# Shaping a minibinder against a Pseudomonas DUF2591 protein

The target is a DUF2591 domain-containing protein from Pseudomonas, possibly a single domain of it. Its site spans strands bearing aromatic, aliphatic and charged side chains, an adjoining loop and parts of nearby helices.

Target sequence: MSEMIEVKTADLIGAALDWAVAKAEGMRQHTPAGLKHVYWYSGDRCIGIHWQPSTNWSQGGQLIEKYAAMVRGYPNQMYDTLAIARVCCDGALSWSSGATPLIALCRAIAHTRLGKVVQVPKELAQQ

Starting binder, 64 residues: MEKLSDEQLEIIKELLPDLAGMSVDEIYEQIRKEMKELGRPFPENPTPNQLIYGAGKILEARQR

Folding the sequences together gives this model.
Amino acid sequence: MSEMIEVKTADLIGAALDWAVAKAEGMRQHTPAGLKHVYWYSGDRCIGIHWQPSTNWSQGGQLIEKYAAMVRGYPNQMYDTLAIARVCCDGALSWSSGATPLIALCRAIAHTRLGKVVQVPKELAQQ
Amino acid sequence: MEKLSDEQLEIIKELLPDLAGMSVDEIYEQIRKEMKELGRPFPENPTPNQLIYGAGKILEARQR
Repeated sequence: MSEMIEVKTADLIGAALDWAVAKAEGMRQHTPAGLKHVYWYSGDRCIGIHWQPSTNWSQGGQLIEKYAAMVRGYPNQMYDTLAIARVCCDGALSWSSGATPLIALCRAIAHTRLGKVVQVPKELAQQ
Repeated sequence: MEKLSDEQLEIIKELLPDLAGMSVDEIYEQIRKEMKELGRPFPENPTPNQLIYGAGKILEARQR
């Protein structure tokens, strides 16, 4: 097992954020017999080698429907970009922010499913 | 003269639930005050989008 570190959900980005969403979704990793790569799975469905919902719209966009989400992007009107996202889980609403709509969405999912802090592999938090 | 829609006001109150009992004018002043405390200039007459932007930045700071 890789060394785990605690990261505030609001600070998750990149590979650490993507990993947190995988854990929030109950996804698992497995190397099928005869293959060399580690693949992501959601139940029995193979996703592939890459799970990058925070930057890949074909992956992150599907989560919008699942969580009845709202995402809003605000281009740099003041000093820096901001996006906000709301997810609905079990009748409760959860908001988060990020530099892009997908980052905000993924943080909202991680927050509602995993809480304010997440244990992530140290090597992912350095990326 | 400010023209926040009911939907826009509801978004602000969801982002910052402690403001839900305030008038629109009080919400404006609270967001302006907290943005100043974050060191961020804020317009005297913000558009609805600028007000939601401010609320979002305040939420971001509160979650860290």

All the structures and binding outcomes here come from computation, and none from measurement. Each mutant carries replacements in the binder and is compared with the baseline, the best design so far.

## The target's strands and neighboring loop

Would a mutant changing leucine 15 to arginine and glutamine 50 to asparagine bind the target better or worse than the baseline? Far worse, the prediction says. In the baseline, Leu15 of the binder's first helix rests against target Ile84 and Trp95, while Gln50 of its third helix only grazes target Gln77 and Met78. The mutant cannot be placed reliably. A charge on that hydrophobic patch is a plausible cause, though the replacements are not separated.

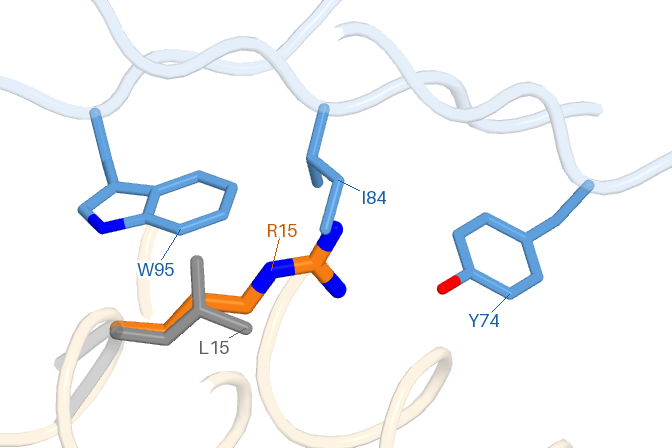
Leucine 15 to arginine, overlaid on the earlier pose, with the old side chain gray, the new one orange and target Tyr74, Ile84 and Trp95 blue. Here and below, any dashes link polar atoms that lie close in one sampled model; the description keeps to bonds found in a majority of the models.

With phenylalanine 42 changed to methionine and asparagine 49 to serine, does the binder hold on less or more avidly? About equally, as modelled, so the baseline stays. In the binder's loop, methionine takes over phenylalanine's contact with target Met78. In the third helix, serine still touches target Tyr74 but lacks asparagine's hydrogen bond to target Arg72. A new salt bridge from binder Glu60 to target Arg107 may help compensate.

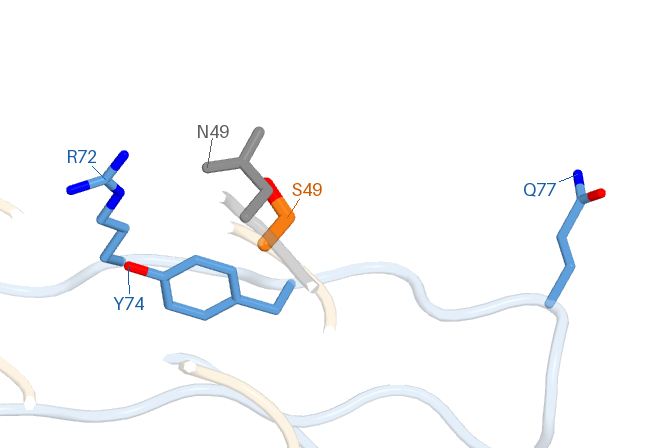
Asparagine 49 to serine, beside target Arg72, Tyr74 and Gln77.

What does changing glutamate 14 to arginine do to binding? Predicted binding becomes much weaker. Binder Glu14, in the first helix, forms a salt bridge with target Arg86 and both hydrogen-bonds to and lies against target Trp95. The mutant has no dependable placement, probably because reversing the charge turns attraction into repulsion.

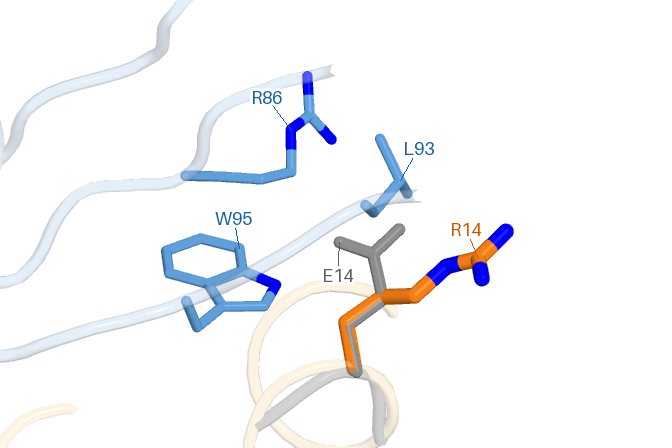
Glutamate 14 to arginine, overlaid on the earlier pose, with target Arg86, Leu93 and Trp95.

Is binding lower or higher after changing proline 41 to aspartate and glycine 56 to isoleucine? It is computed to be lower, and the complex becomes uncertain. The binder's loop proline leans on target Tyr79, and its third-helix glycine skims target Leu82, Ile84 and Ser97. Isoleucine may crowd that close approach, or aspartate may unsettle the loop.

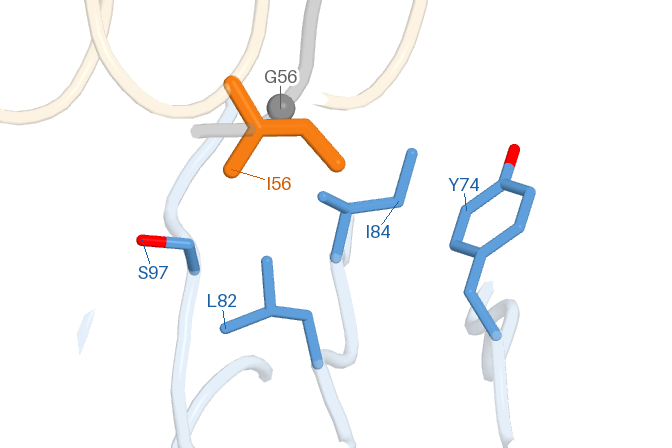
Glycine 56 to isoleucine, with target Tyr74, Leu82, Ile84 and Ser97.

Does changing isoleucine 11 to glutamate cost affinity? Yes, predicted affinity falls. Binder Ile11, in the first helix, nestles against target Met70, Arg72 and Trp95, whereas the mutant finds no convincing position. Despite the nearby arginine, this spot seems to prefer a hydrocarbon to a carboxylate.

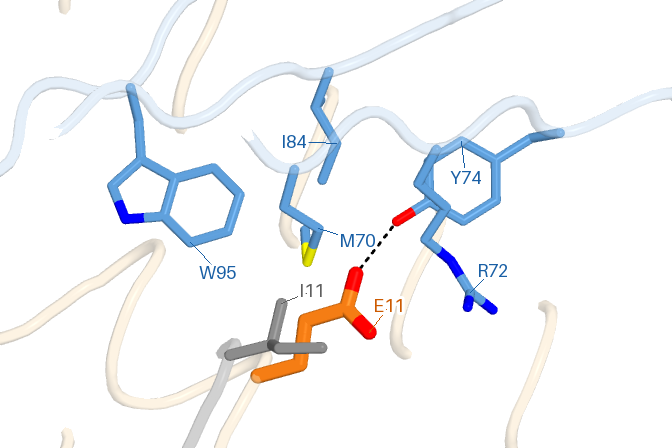
Isoleucine 11 to glutamate, with target Met70, Arg72 and Trp95.

## The binder's third helix and the loop before it

Would a mutant changing glutamate 60 to serine and glutamine 63 to tyrosine bind better or worse? It is predicted to bind far worse. Binder Glu60 only brushes target Ser97, while binder Gln63 hydrogen-bonds to the backbone of target Trp95. Losing that bond or the negative charge could matter, but the mutant's geometry is too uncertain to tell.

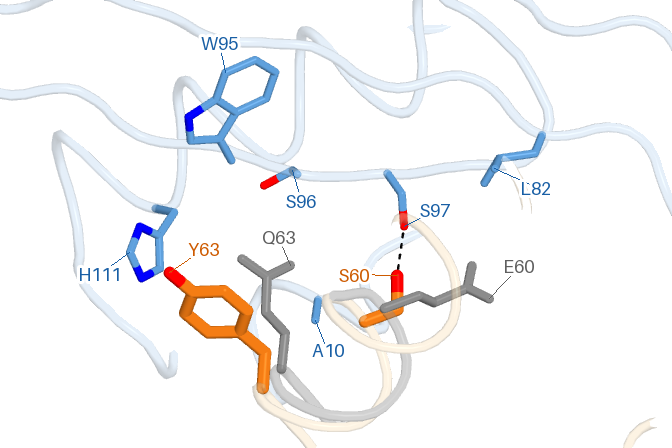
Glutamine 63 to tyrosine and glutamate 60 to serine, with target Trp95, Ser96 and Ser97.

Is the target bound less or more avidly after changing asparagine 49 to tyrosine and isoleucine 52 to threonine? More avidly, by prediction, and both replacements enter the baseline. Binder position 49 gives up its hydrogen bond to target Arg72 but stays against target Tyr74. Threonine hydrogen-bonds to that same target tyrosine, where isoleucine simply packed. A tyrosine offers both a ring and a hydroxyl, so either replacement could be helping.

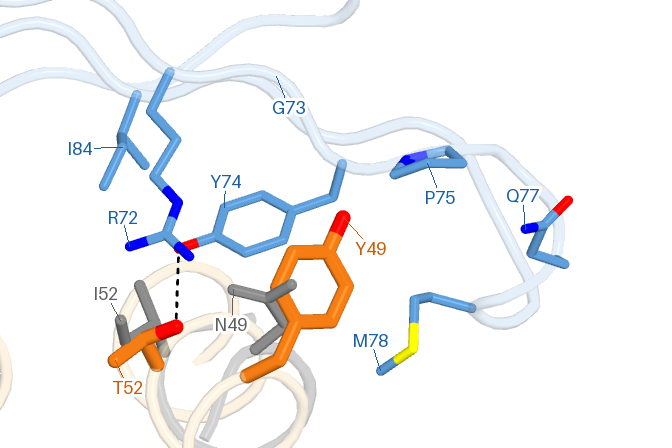
Asparagine 49 to tyrosine and isoleucine 52 to threonine, with target Arg72, Tyr74 and Gln77.

What follows from changing tyrosine 53 to glutamine and leucine 59 to aspartate? Modelled binding becomes far weaker, with no trustworthy arrangement. Binder Tyr53 lies against target Tyr74, Met78 and Leu82, and hydrogen-bonds to the target's Asp80 and Met78 backbone. Binder Leu59 covers target Trp95 and Ser96. Both replacements strip nonpolar surface from the third helix, which likely explains the loss.

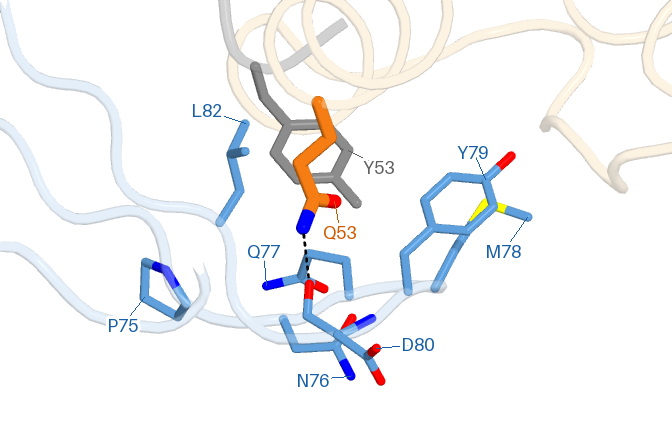
Tyrosine 53 to glutamine, with target Met78, Asp80 and Leu82.

Does binding end up lower or higher on changing proline 43 to tyrosine and glutamine 63 to leucine? Lower, in the prediction. The loop proline has no steady partner in this baseline, and tyrosine reaches target Met78, but binder Tyr53 loses its own packing there. Leucine touches target Ser96 in place of glutamine's hydrogen bond to the target's Trp95 backbone. The added packing apparently fails to repay these losses.

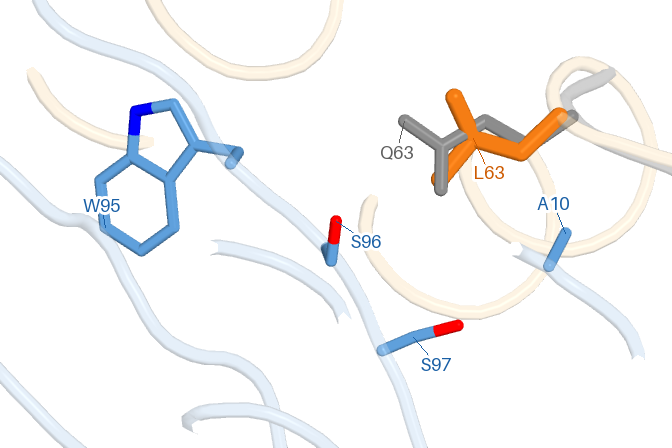
Glutamine 63 to leucine, with target Ala10, Trp95, Ser96 and Ser97.

Is affinity lost by changing arginine 40 to lysine? No, predicted affinity rises, and lysine is carried forward. The loop arginine's salt bridge with target Asp80 gives way to lysine packing against target Tyr79. Binder Pro41 trades its packing on that tyrosine for a backbone hydrogen bond to it, and binder Tyr53 gains a bond to the target's Asp80 backbone. The slimmer side chain may let the loops fit together better.

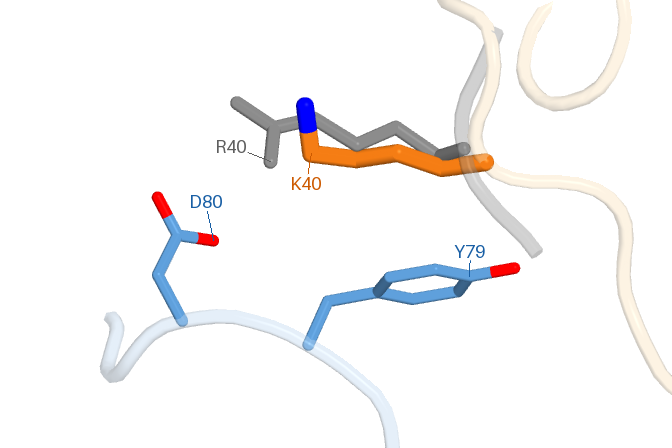
Arginine 40 to lysine, with target Tyr79 and Asp80.

Would changing lysine 40 to valine and threonine 52 to alanine give better or worse binding? Far worse, as computed. Valine loses lysine's contact with target Tyr79, and alanine touches target Tyr74 without threonine's hydrogen bond. Binder Phe42 and Gln50 also leave target Met78, and binder Tyr53 loses its bond to the target's Asp80 side chain. The shorter side chains seem to loosen this whole region.

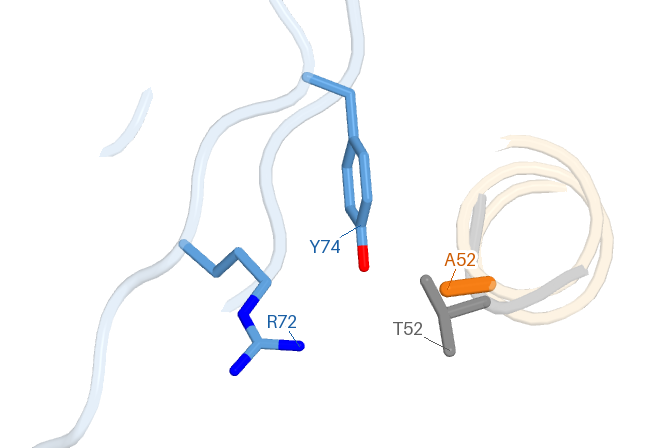
Threonine 52 to alanine, with target Arg72 and Tyr74.

Does changing glutamate 60 to threonine make binding less or more avid? Less avid, the model suggests. Glutamate rests against target Ser97, and threonine hydrogen-bonds to it, while binder Tyr53 loses its bond to the target's Asp80 backbone. A new hydrogen bond evidently need not improve the interface as a whole.

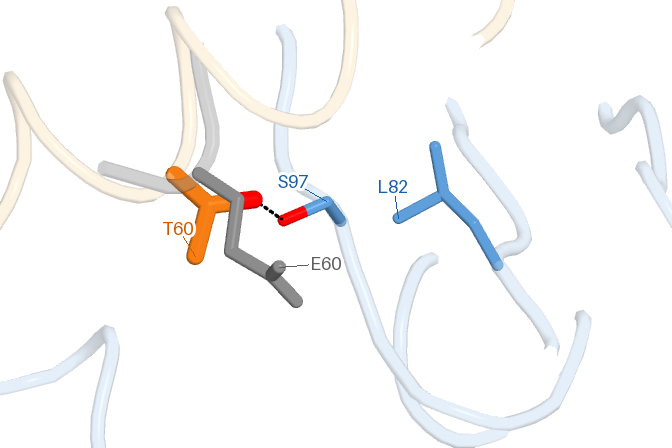
Glutamate 60 to threonine, with target Leu82 and Ser97.

## Around target Trp95 and Tyr74

What consequence does changing leucine 15 to histidine have? Binding is expected to become much weaker. Leucine contacts target Ile84 and Trp95, whereas histidine keeps only the former and hydrogen-bonds to target Tyr74. Binder Ile11 also leaves target Trp95, and binder Glu14 loses its salt bridge and hydrogen bond. A polar ring here appears to disturb the seating of the first helix.

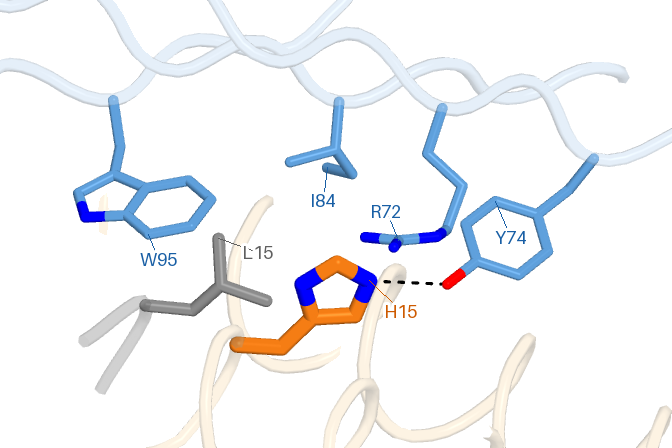
Leucine 15 to histidine, with target Arg72, Tyr74, Ile84 and Trp95.

Is binding lower or higher after changing glutamate 60 to methionine? Much lower, by prediction. Methionine keeps the contact with target Ser97 and adds target Gly98, but binder Thr52 loses its hydrogen bond to target Tyr74. The local contacts do not explain so large a drop. Serine, threonine and methionine all remove this position's negative charge, so attraction to target Arg107 may matter.

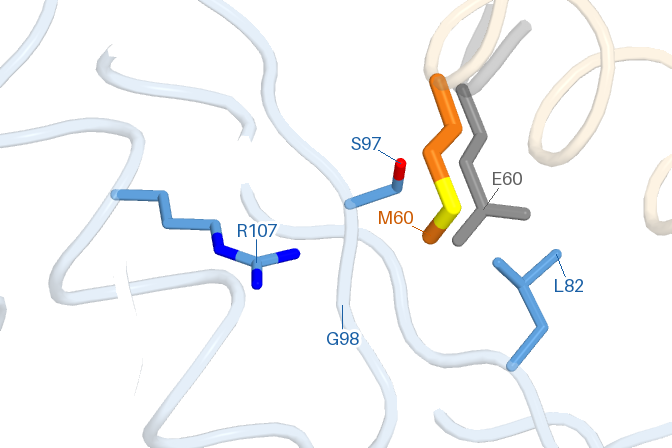
Glutamate 60 to methionine, with target Ser97, Gly98 and Arg107.

Does the binder lose affinity on changing proline 41 to tyrosine and tyrosine 53 to isoleucine? Yes, the computed loss is large, and no reliable complex emerges. In the baseline, the binder's Pro41 backbone bonds to target Tyr79, while its Tyr53 meets target Tyr74 and Leu82 and bonds to target Asp80. Like glutamine earlier, isoleucine cannot supply a ring tipped with a hydroxyl, though the loop replacement may share the blame.

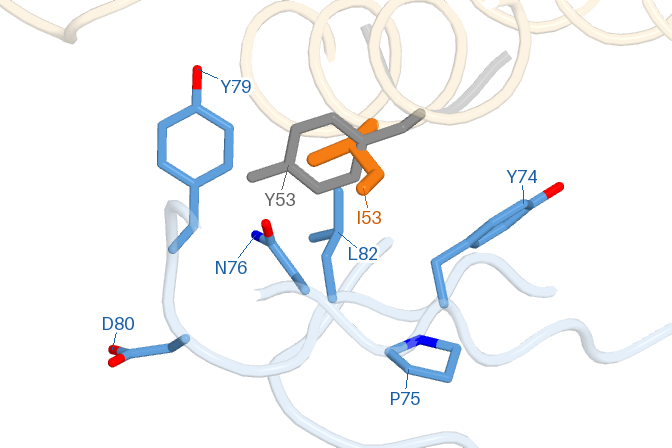
Tyrosine 53 to isoleucine, with target Tyr74, Asp80 and Leu82.

Would a mutant changing glutamate 14 to arginine bind the target better or worse than the present baseline? Again it is predicted to bind far worse. Glutamate still pairs with target Arg86 and bonds to target Trp95, and arginine again leaves the binder's position unresolved. The gains elsewhere apparently cannot offset this charge reversal.

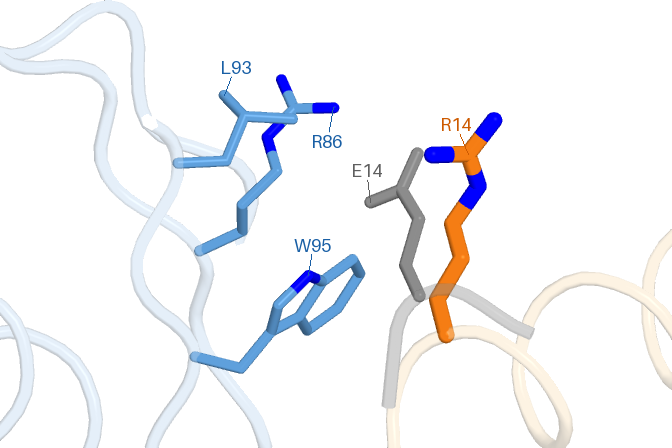
Glutamate 14 to arginine, with target Arg86, Leu93 and Trp95.

Does a mutant changing leucine 15 to methionine and tyrosine 49 to valine bind less or more avidly? More avidly, as modelled, and it becomes the baseline. Methionine, flexible and nonpolar, preserves leucine's contacts with target Ile84 and Trp95. Valine stays against target Tyr74 but gives up target Gln77, which binder Tyr53 now touches and hydrogen-bonds through the target's backbone. Either replacement could account for the gain.

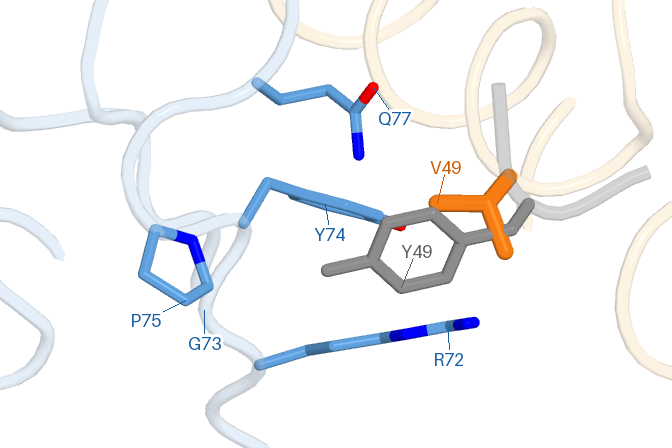
Tyrosine 49 to valine, with target Arg72, Tyr74 and Gln77.

What happens on changing phenylalanine 42 to leucine and valine 49 to asparagine? Predicted binding becomes stronger, and both replacements are kept. Leucine only just reaches target Met78, against which phenylalanine packed. Asparagine, the starting residue, touches target Tyr74 as valine did. Binder Gln50 and Tyr53 also lose their packing with target Met78, so the contacts leave this improvement unexplained.

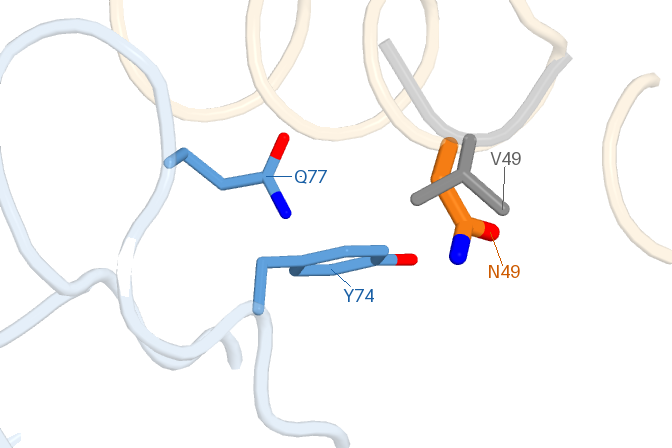
Valine 49 to asparagine, with target Tyr74 and Gln77.

## The interface as a whole

That last mutant is the best overall, predicted to bind far better than the start. Its net replacements are leucine 15 to methionine, arginine 40 to lysine, phenylalanine 42 to leucine and isoleucine 52 to threonine.

Final sequence: MEKLSDEQLEIIKEMLPDLAGMSVDEIYEQIRKEMKELGKPLPENPTPNQLTYGAGKILEARQR

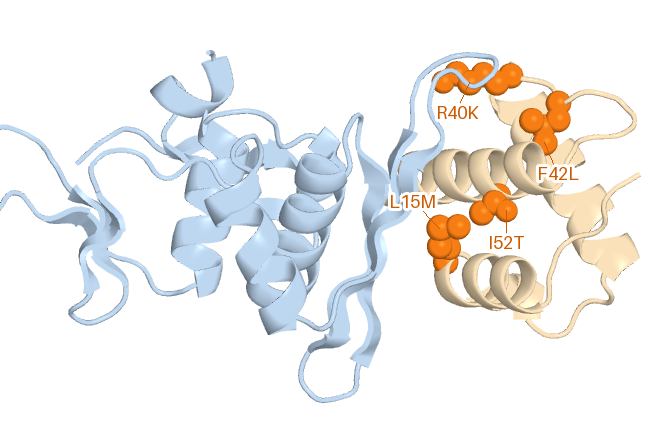
The final complex, with the target pale blue, the binder pale orange and side chains that differ from the start as orange spheres.

The predictions favor a binder that surrounds target Trp95 with nonpolar side chains: isoleucine at 11, methionine or leucine at 15, and leucine at 59. Beside them, binder Glu14 pairs with target Arg86, and binder Gln63 bonds to the target's backbone. Toward the target's loop, binder Tyr53 combines aromatic packing with a hydrogen bond to target Asp80, which also pairs with the untested binder Lys57. The evidence for binder positions 53, 59 and 63 comes only from double mutants.

Elsewhere on the binder, the predictions favor lysine at 40 against target Tyr79 and glutamate at 60. Threonine at 52 fits against target Tyr74, although its hydrogen bond is absent from the final model, and positions 42 and 49 accept several side chains. The predictions disfavor charged or polar residues in the hydrophobic patch, a positive charge at 14, loss of the acid at 60 or the ring at 53, and possibly bulk at 56.